# Designing a helical minibinder against CGI121

The target was CGI121 from the fungal family Nectriaceae, a subunit of the tRNA-modifying EKC/KEOPS complex. The sequence used may represent a single domain.

Target sequence: MALETVSLEHLPNSHKVYFALFRDVQNAAFLHQQLLARNPQFEYAFIDASVVVSRIQLLSAVFKATSTAVNGALRTPNIHSEIVCAMSSSNNIADAYRRYGISPSTKDLIVVKVTFPGEDGVEPLTHDQIWEHLKTNVEGEALSITDDQISTTTDVPKVRKYYKLNGLKWMDDIQDEKVKQKEIESLVIGAMALRGV

Starting minibinder, 91 residues: SDDDLEELRRALQDFKRSAKRSLRRARRDKGNARETIRQVKRDAVPLIAAALRQLSNSDDGESEARGIELVMDTLEEIREQLKELEESASD

Predicted complex (target, then binder):
Amino acid sequence: MALETVSLEHLPNSHKVYFALFRDVQNAAFLHQQLLARNPQFEYAFIDASVVVSRIQLLSAVFKATSTAVNGALRTPNIHSEIVCAMSSSNNIADAYRRYGISPSTKDLIVVKVTFPGEDGVEPLTHDQIWEHLKTNVEGEALSITDDQISTTTDVPKVRKYYKLNGLKWMDDIQDEKVKQKEIESLVIGAMALRGV
Amino acid sequence: SDDDLEELRRALQDFKRSAKRSLRRARRDKGNARETIRQVKRDAVPLIAAALRQLSNSDDGESEARGIELVMDTLEEIREQLKELEESASD
Repeated sequence: MALETVSLEHLPNSHKVYFALFRDVQNAAFLHQQLLARNPQFEYAFIDASVVVSRIQLLSAVFKATSTAVNGALRTPNIHSEIVCAMSSSNNIADAYRRYGISPSTKDLIVVKVTFPGEDGVEPLTHDQIWEHLKTNVEGEALSITDDQISTTTDVPKVRKYYKLNGLKWMDDIQDEKVKQKEIESLVIGAMALRGV
Repeated sequence: SDDDLEELRRALQDFKRSAKRSLRRARRDKGNARETIRQVKRDAVPLIAAALRQLSNSDDGESEARGIELVMDTLEEIREQLKELEESASD
């Protein structure tokens, strides 16, 4: 439940995608340092949950990154760093890491793991192995990754800043908050999908 | 469901057809390239919104993933053409 598995049709059945949401993470600096050290046990996409508005936004980034990987066109060292970059509306890789990736100050964290067969015959990690590793190493409250739970961790002003949604009077004038959030989601996904344009 | 995905496919094809028409016109009159790019980007938003509403009404996580794959594939094709127009208009 807390670690969800998602299938992507363009990926072989041997590939699996896993998502988790953690709130009130106490050890973001430790996790961030594992990425900087390139510790292979911590090869995850660690995304700051404050910039995520929905499950579909997240899946959009995962699809873009995995499609890039399948086509041999990665711009970053691995599929997990590519997922972080796919959150961005800009082609600037360093900005994508800074804005959407984990930092020492991250409070709420989304974790994405993609598994696939290794060349050396090593079995890919299972759901339970990934979950146990995350439960052991992420010091935070595990939540079901739902739009309702995501909404509790979203920093809407930050999202509007990063995706350049400020100053849209027509959007500011929307009275129904649910309608406004759906418009934000659509604009965000559009910006990600049309990255660099 | 397969019916929901087929509706999404049709809507995405209609958007793609309309966007390509606008891009063809802009290639002939490059003075309007930037506005055409902006308009195609604006036209994508309600389509994304419609597709997301359709997908969020589904309880099937596999349908959710297939839907997003269709949306992202369609938009990537349009992104490439928008980028080509943008670059040609800069020269």

The site comprised a helical stretch of the target from Arg55 to Lys64, another from Lys182 to Leu194 with its tail ending at Val197, and an N-terminal strand and loop around Glu9. The binder met it with helices 2 and 3. Nothing here was measured; all structures and outcomes were computed. Each candidate was made from the current lead and compared with it.

## The helical face and the tail

The first candidate, Ile68Leu, gave a lower predicted affinity and was set aside. Both side chains packed against target Ile56, Leu59 and Ser60, but with leucine, binder Glu64 lost target Leu59 and binder Met72 lost target Lys64. Moving the branch point outward may have spoiled the fit.

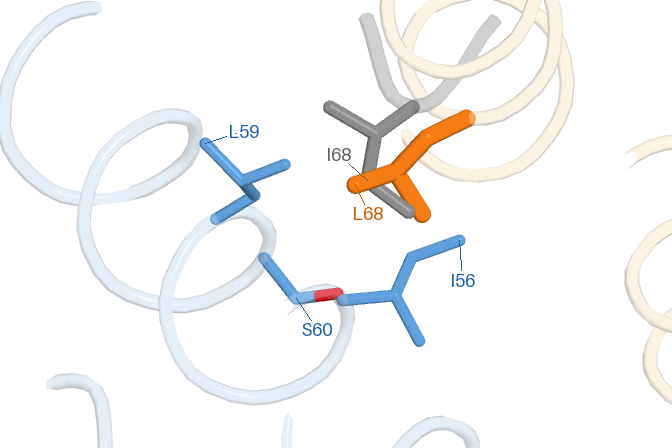
Ile68Leu beside Ile56, Leu59 and Ser60, with the old side chain gray, the new one orange and target residues blue. Only one of the repeated predictions is pictured each time, with dashes for its possible hydrogen bonds; the text goes by what most predictions agree on, which may be fewer bonds.

With Arg79Lys introduced, modelled affinity fell sharply. Arginine had rested on target Leu194 and Arg195. Lysine kept Leu194, reached Val197 and hydrogen-bonded to the Arg195 backbone, while binder Met72 lost target Lys64. Both residues sat near the like charge of that Lys64, and the contacts did not readily explain so large a loss.

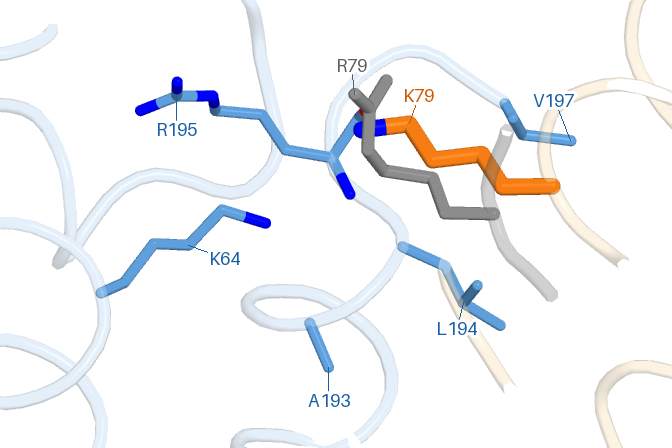
Arg79Lys with target Lys64, Leu194, Arg195 and Val197.

For Ile48Leu with Leu52Val, predicted affinity was about maintained, and the lead stayed. Leu48 only grazed target Ser186 and Ile189, where isoleucine had packed, and Val52 traded Ile56 and Ile189 for Ser186 while keeping Glu185. Binder Ser56 gained a hydrogen bond to target Lys182, whereas binder Glu69 lost one to the target's Glu9 backbone. These changes may have offset each other.

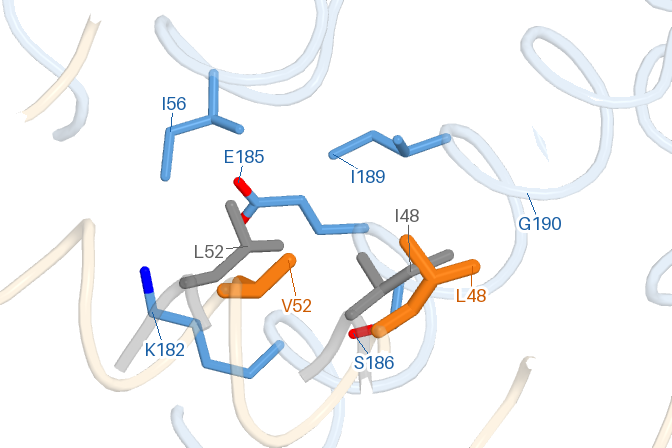
Ile48Leu and Leu52Val facing target Ile56, Glu185, Ser186 and Ile189.

Met72Ile gave a severely compromised affinity in the prediction. Methionine had spanned target Ser60, Phe63, Lys64 and Ala193, whereas isoleucine reached only Ser60 and Phe63. A new salt bridge from binder Glu76 to target Arg195 did not compensate. A long, flexible side chain was probably needed to bridge the target helices.

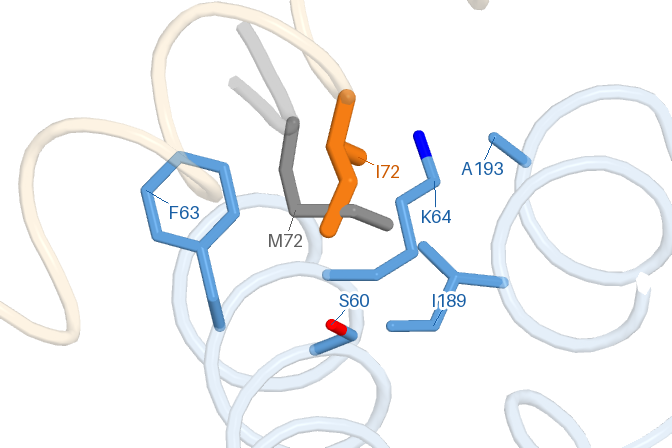
Met72Ile among target Ser60, Phe63, Lys64 and Ala193.

With Ile68Val, computed affinity rose, and this candidate became the current lead. Valine kept isoleucine's contacts with target Ile56, Leu59 and Ser60, while binder Arg79 slipped off target Arg195. No new contact explained the gain. Taken with the leucine result, it suggested a tight space suited to a small, beta-branched residue.

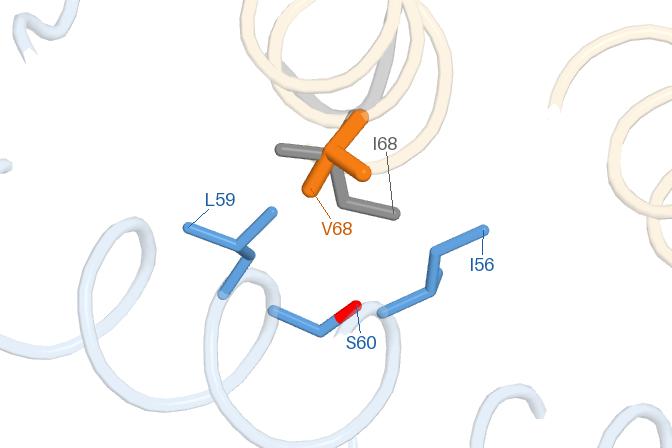
Ile68Val against target Ile56, Leu59 and Ser60.

For Met72His with Lys83Val, predicted affinity worsened greatly. Histidine touched target Phe63 and Lys64 but gave up Ser60 and Ala193. Val83 lost lysine's hydrogen bond to the target's Gly196 backbone and scarcely reached Val197. Either substitution could have been responsible, although losing Ala193 echoed Met72Ile.

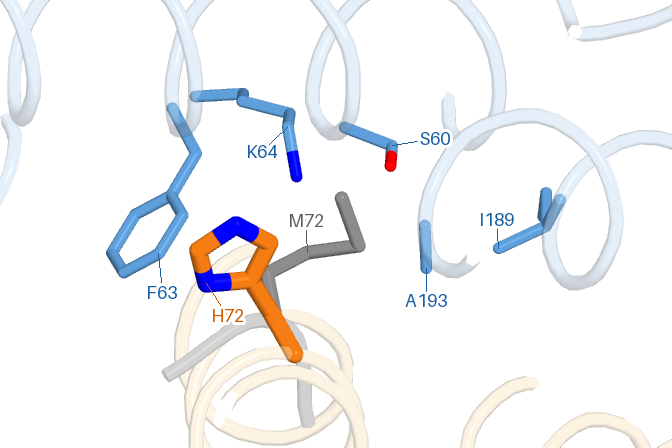
Met72His with target Ser60, Phe63, Lys64 and Ala193.

## Charged and nonpolar contacts along helix 3

Glu64Asp left the modelled affinity much weaker. The binder's glutamate had formed a salt bridge with target Arg55 and lain against Ile56 and Leu59. Aspartate made no stable contact, and binder Leu55 also came away from target Ile56. The charge was unchanged, so the missing methylene probably left it short of its partner.

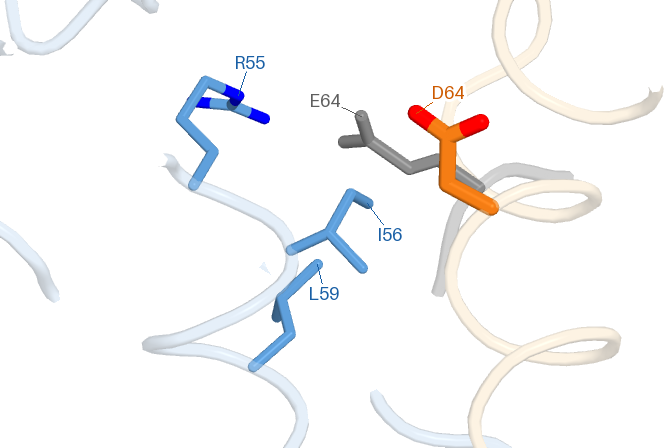
Glu64Asp near target Arg55, Ile56 and Leu59.

With Leu55Ile and Glu69Gln, predicted affinity held steady, and neither was kept. Binder residue 55 packed on target Ile56 in either form. Gln69 retained target Phe63 and picked up His10, but lost Leu8 and Glu9, including a backbone hydrogen bond. Relief from the repulsion between glutamate and Glu9 may have balanced that loss.

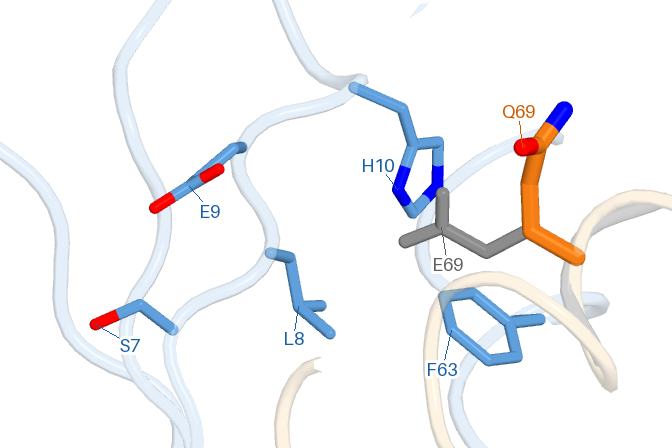
Glu69Gln beside target Leu8, Glu9, His10 and Phe63.

For Leu75Glu, the computed outcome was far worse. Leucine had packed on target Ala193; with glutamate, the complex could not be modelled with confidence, so no new contacts could be described. Pressing a carboxylate against a nonpolar surface was a plausible cause.

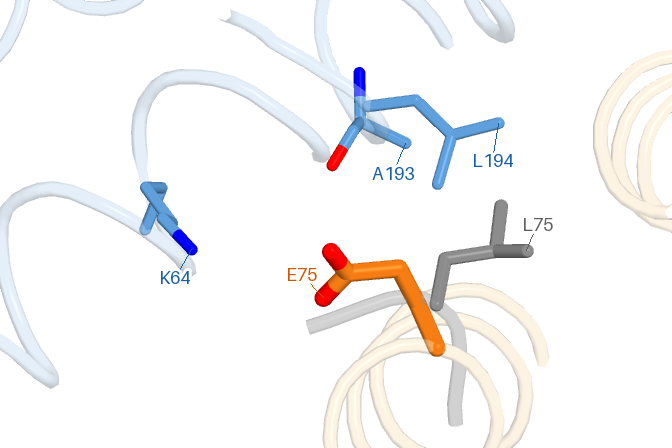
Leu75Glu near target Lys64, Ala193 and Leu194.

Together, Ala44Met, Glu64Asp and Glu69Lys gave a greatly reduced predicted affinity. Met44 packed on target Leu194, which alanine had only brushed, and Lys69 exchanged target Leu8 and Glu9 for His10 while keeping Phe63. Asp64 again lacked the salt bridge to target Arg55. Since Glu64Asp had been so costly alone, little could be concluded about its companions.

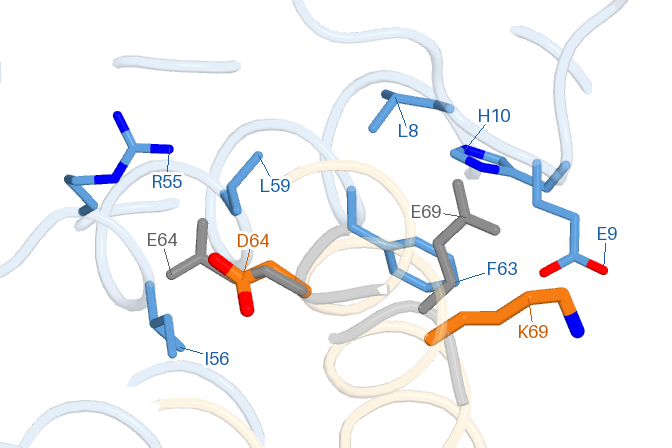
Glu69Lys and Glu64Asp with target Glu9, His10, Arg55 and Phe63.

With Ser56Arg, Glu69Gln and Asp73Arg, modelled affinity barely moved, and the lead was unchanged. Serine had just touched target Lys182; Arg56 formed a salt bridge with target Glu185 but lay against that lysine's positive charge. Gln69 kept only target Phe63, and Arg73 loosened the contact aspartate had made with that ring. Gains and losses may have cancelled.

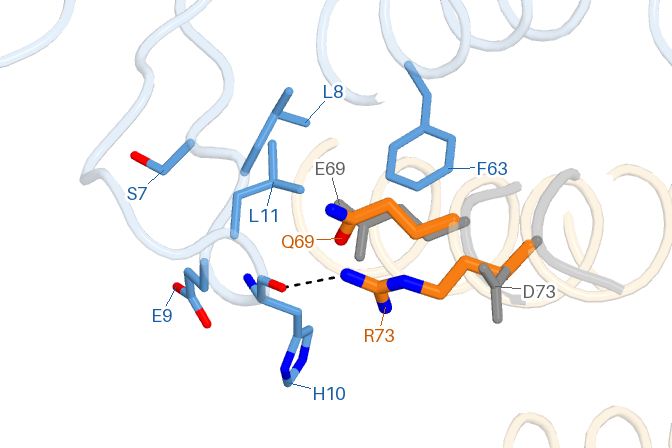
Glu69Gln and Asp73Arg near target Glu9, His10 and Phe63.

For Glu76Gln, predicted affinity declined. The salt bridge to target Lys64 became a neutral hydrogen bond, and binder Arg79 gained a backbone hydrogen bond to target Arg195 while approaching its like charge. The acid probably helped by offsetting this cluster of positive charges.

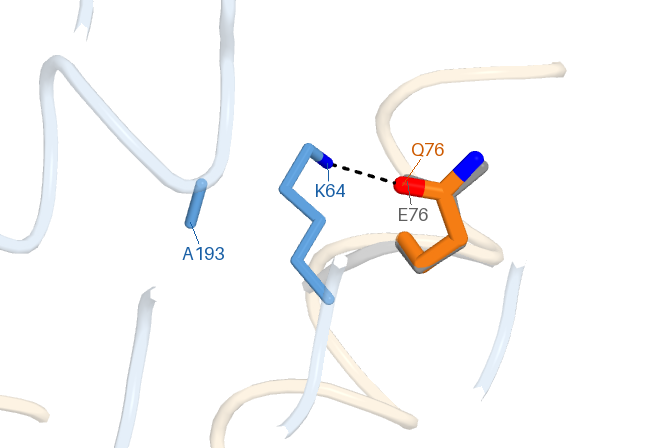
Glu76Gln with target Lys64 and Ala193.

Ile37Ala, Arg79Gln and Lys83Arg together gave a much poorer computed affinity. Ala37 lost a marginal contact with target Val197, and Arg83 lost lysine's hold on Gly196 and Val197. Gln79, like the earlier lysine, touched target Leu194 and Val197 and bonded to the Arg195 backbone. The weakened grip on the tail may have mattered, but no substitution was isolated.

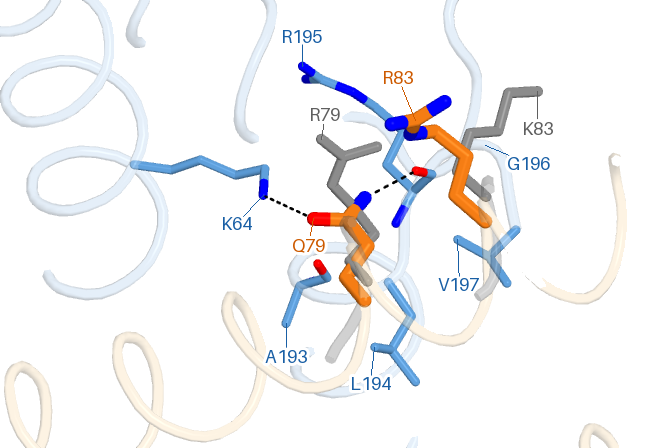
Arg79Gln and Lys83Arg along target Leu194, Arg195, Gly196 and Val197.

## The N-terminal strand and loop, and the rim near Lys182

With Ala49Gly and Asp73Met, predicted affinity increased, and both entered the lead. Residue 49 barely met target Ser186 in either form, while Met73 added target His10 to the existing Phe63 contact. Binder Val45 gained target Ser186, and binder Glu62 reached target Val6 and the Ser7 backbone. Methionine plausibly suited the aromatic rings better than aspartate, though its share of the gain was unknown.

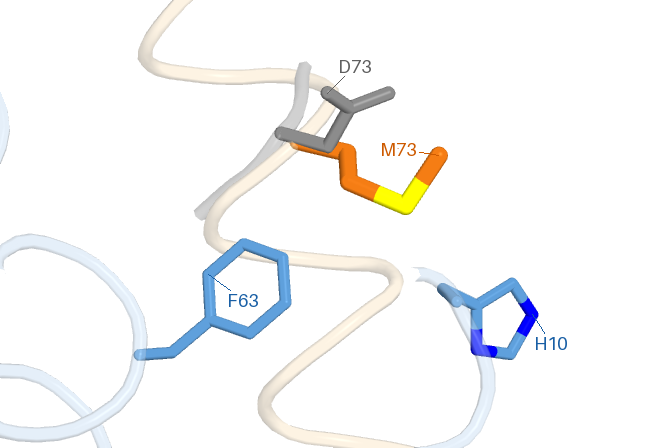
Asp73Met beside target His10 and Phe63.

For Leu52Ala, Arg53Glu and Glu62Gln, modelled affinity improved, and all were carried forward. Ala52 largely gave up leucine's packing on target Ile56, Glu185 and Ser186, and Glu53 newly brushed target Lys182. Gln62 kept target Val6 and Ser7 and replaced a repulsion with Glu9 by a hydrogen bond. That exchange was an attractive but untested explanation, and it came with binder Arg66 losing its Ser7 backbone bond and Glu9 packing, and binder Glu64 nearing acidic target Asp147.

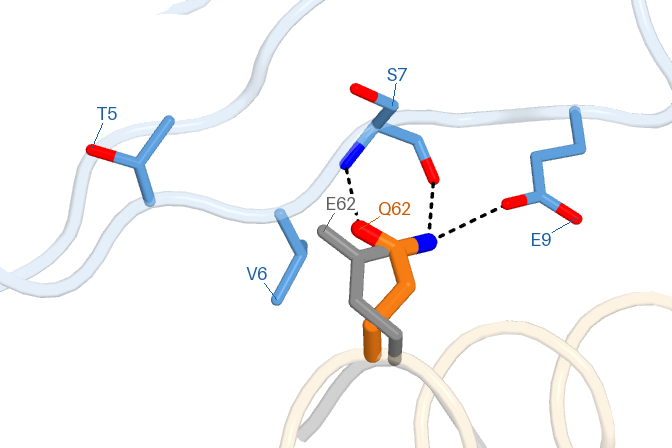
Glu62Gln alongside target Val6, Ser7 and Glu9.

Ser56Arg, Arg66Ala and Leu70Val left predicted affinity essentially conserved and were not adopted. Arg56 swapped serine's hydrogen bond to target Lys182 for salt bridges with Asp147 and Glu185, while Ala66 forfeited a salt bridge to target Glu9. Val70 packed on target His10 as leucine had. The electrostatic changes may have evened out.

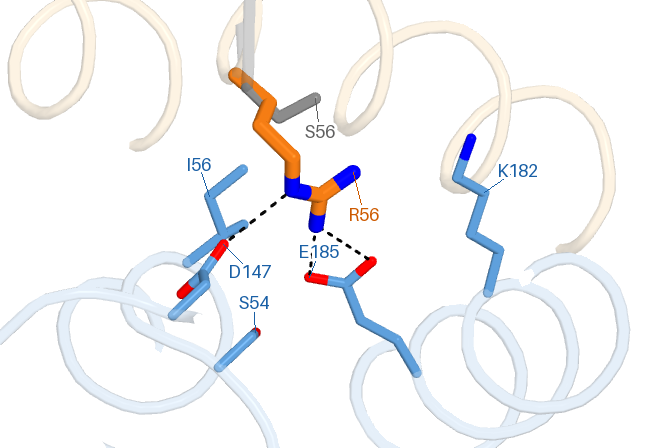
Ser56Arg near target Asp147, Lys182 and Glu185.

## What the CGI121 surface asks of a binder

The best design carried Ala49Gly, Leu52Ala, Arg53Glu, Glu62Gln, Ile68Val and Asp73Met. Its interface was modelled with confidence, and its predicted affinity was far better than at the start.

Best design: SDDDLEELRRALQDFKRSAKRSLRRARRDKGNARETIRQVKRDAVPLIGAAAEQLSNSDDGQSEARGVELVMMTLEEIREQLKELEESASD

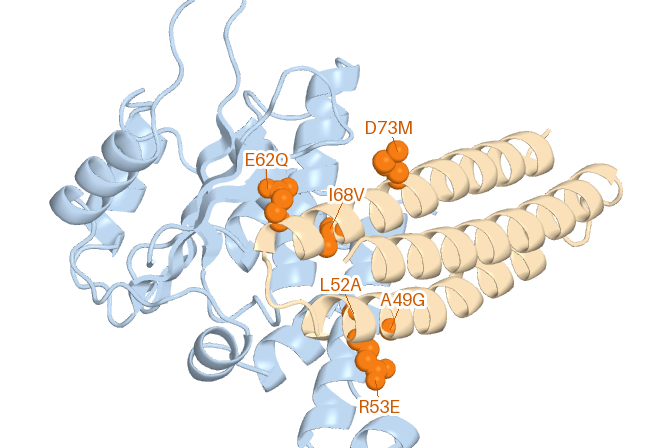
The whole final complex, with the target pale blue, the binder pale orange and side chains that differ from the start as orange spheres.

The predictions favored a nonpolar center on binder helix 3: a small, beta-branched Val68 against target Ile56 and Leu59, a long Met72 reaching from target Phe63 to Ala193, and Leu75 on Ala193. They favored glutamates on either side, with Glu64 long enough to reach target Arg55 and Glu76 charged to pair with target Lys64. Arginine was preferred at binder position 79, beside target Leu194.

Binder Met73 on the target's aromatic rings and neutral Gln62 beside target Glu9 belonged to favored combinations, but neither was tested alone. On helix 2, Lys41, Val45 and Ile48 lined the target's C-terminal helix and tail, while position 52 tolerated smaller residues.

The predictions argued against leucine at binder position 68, isoleucine at 72, a charge at 75, a shorter acid at 64, a neutral amide at 76 and lysine at 79. Replacing Lys83 was suspect too, though it was only tried alongside other substitutions.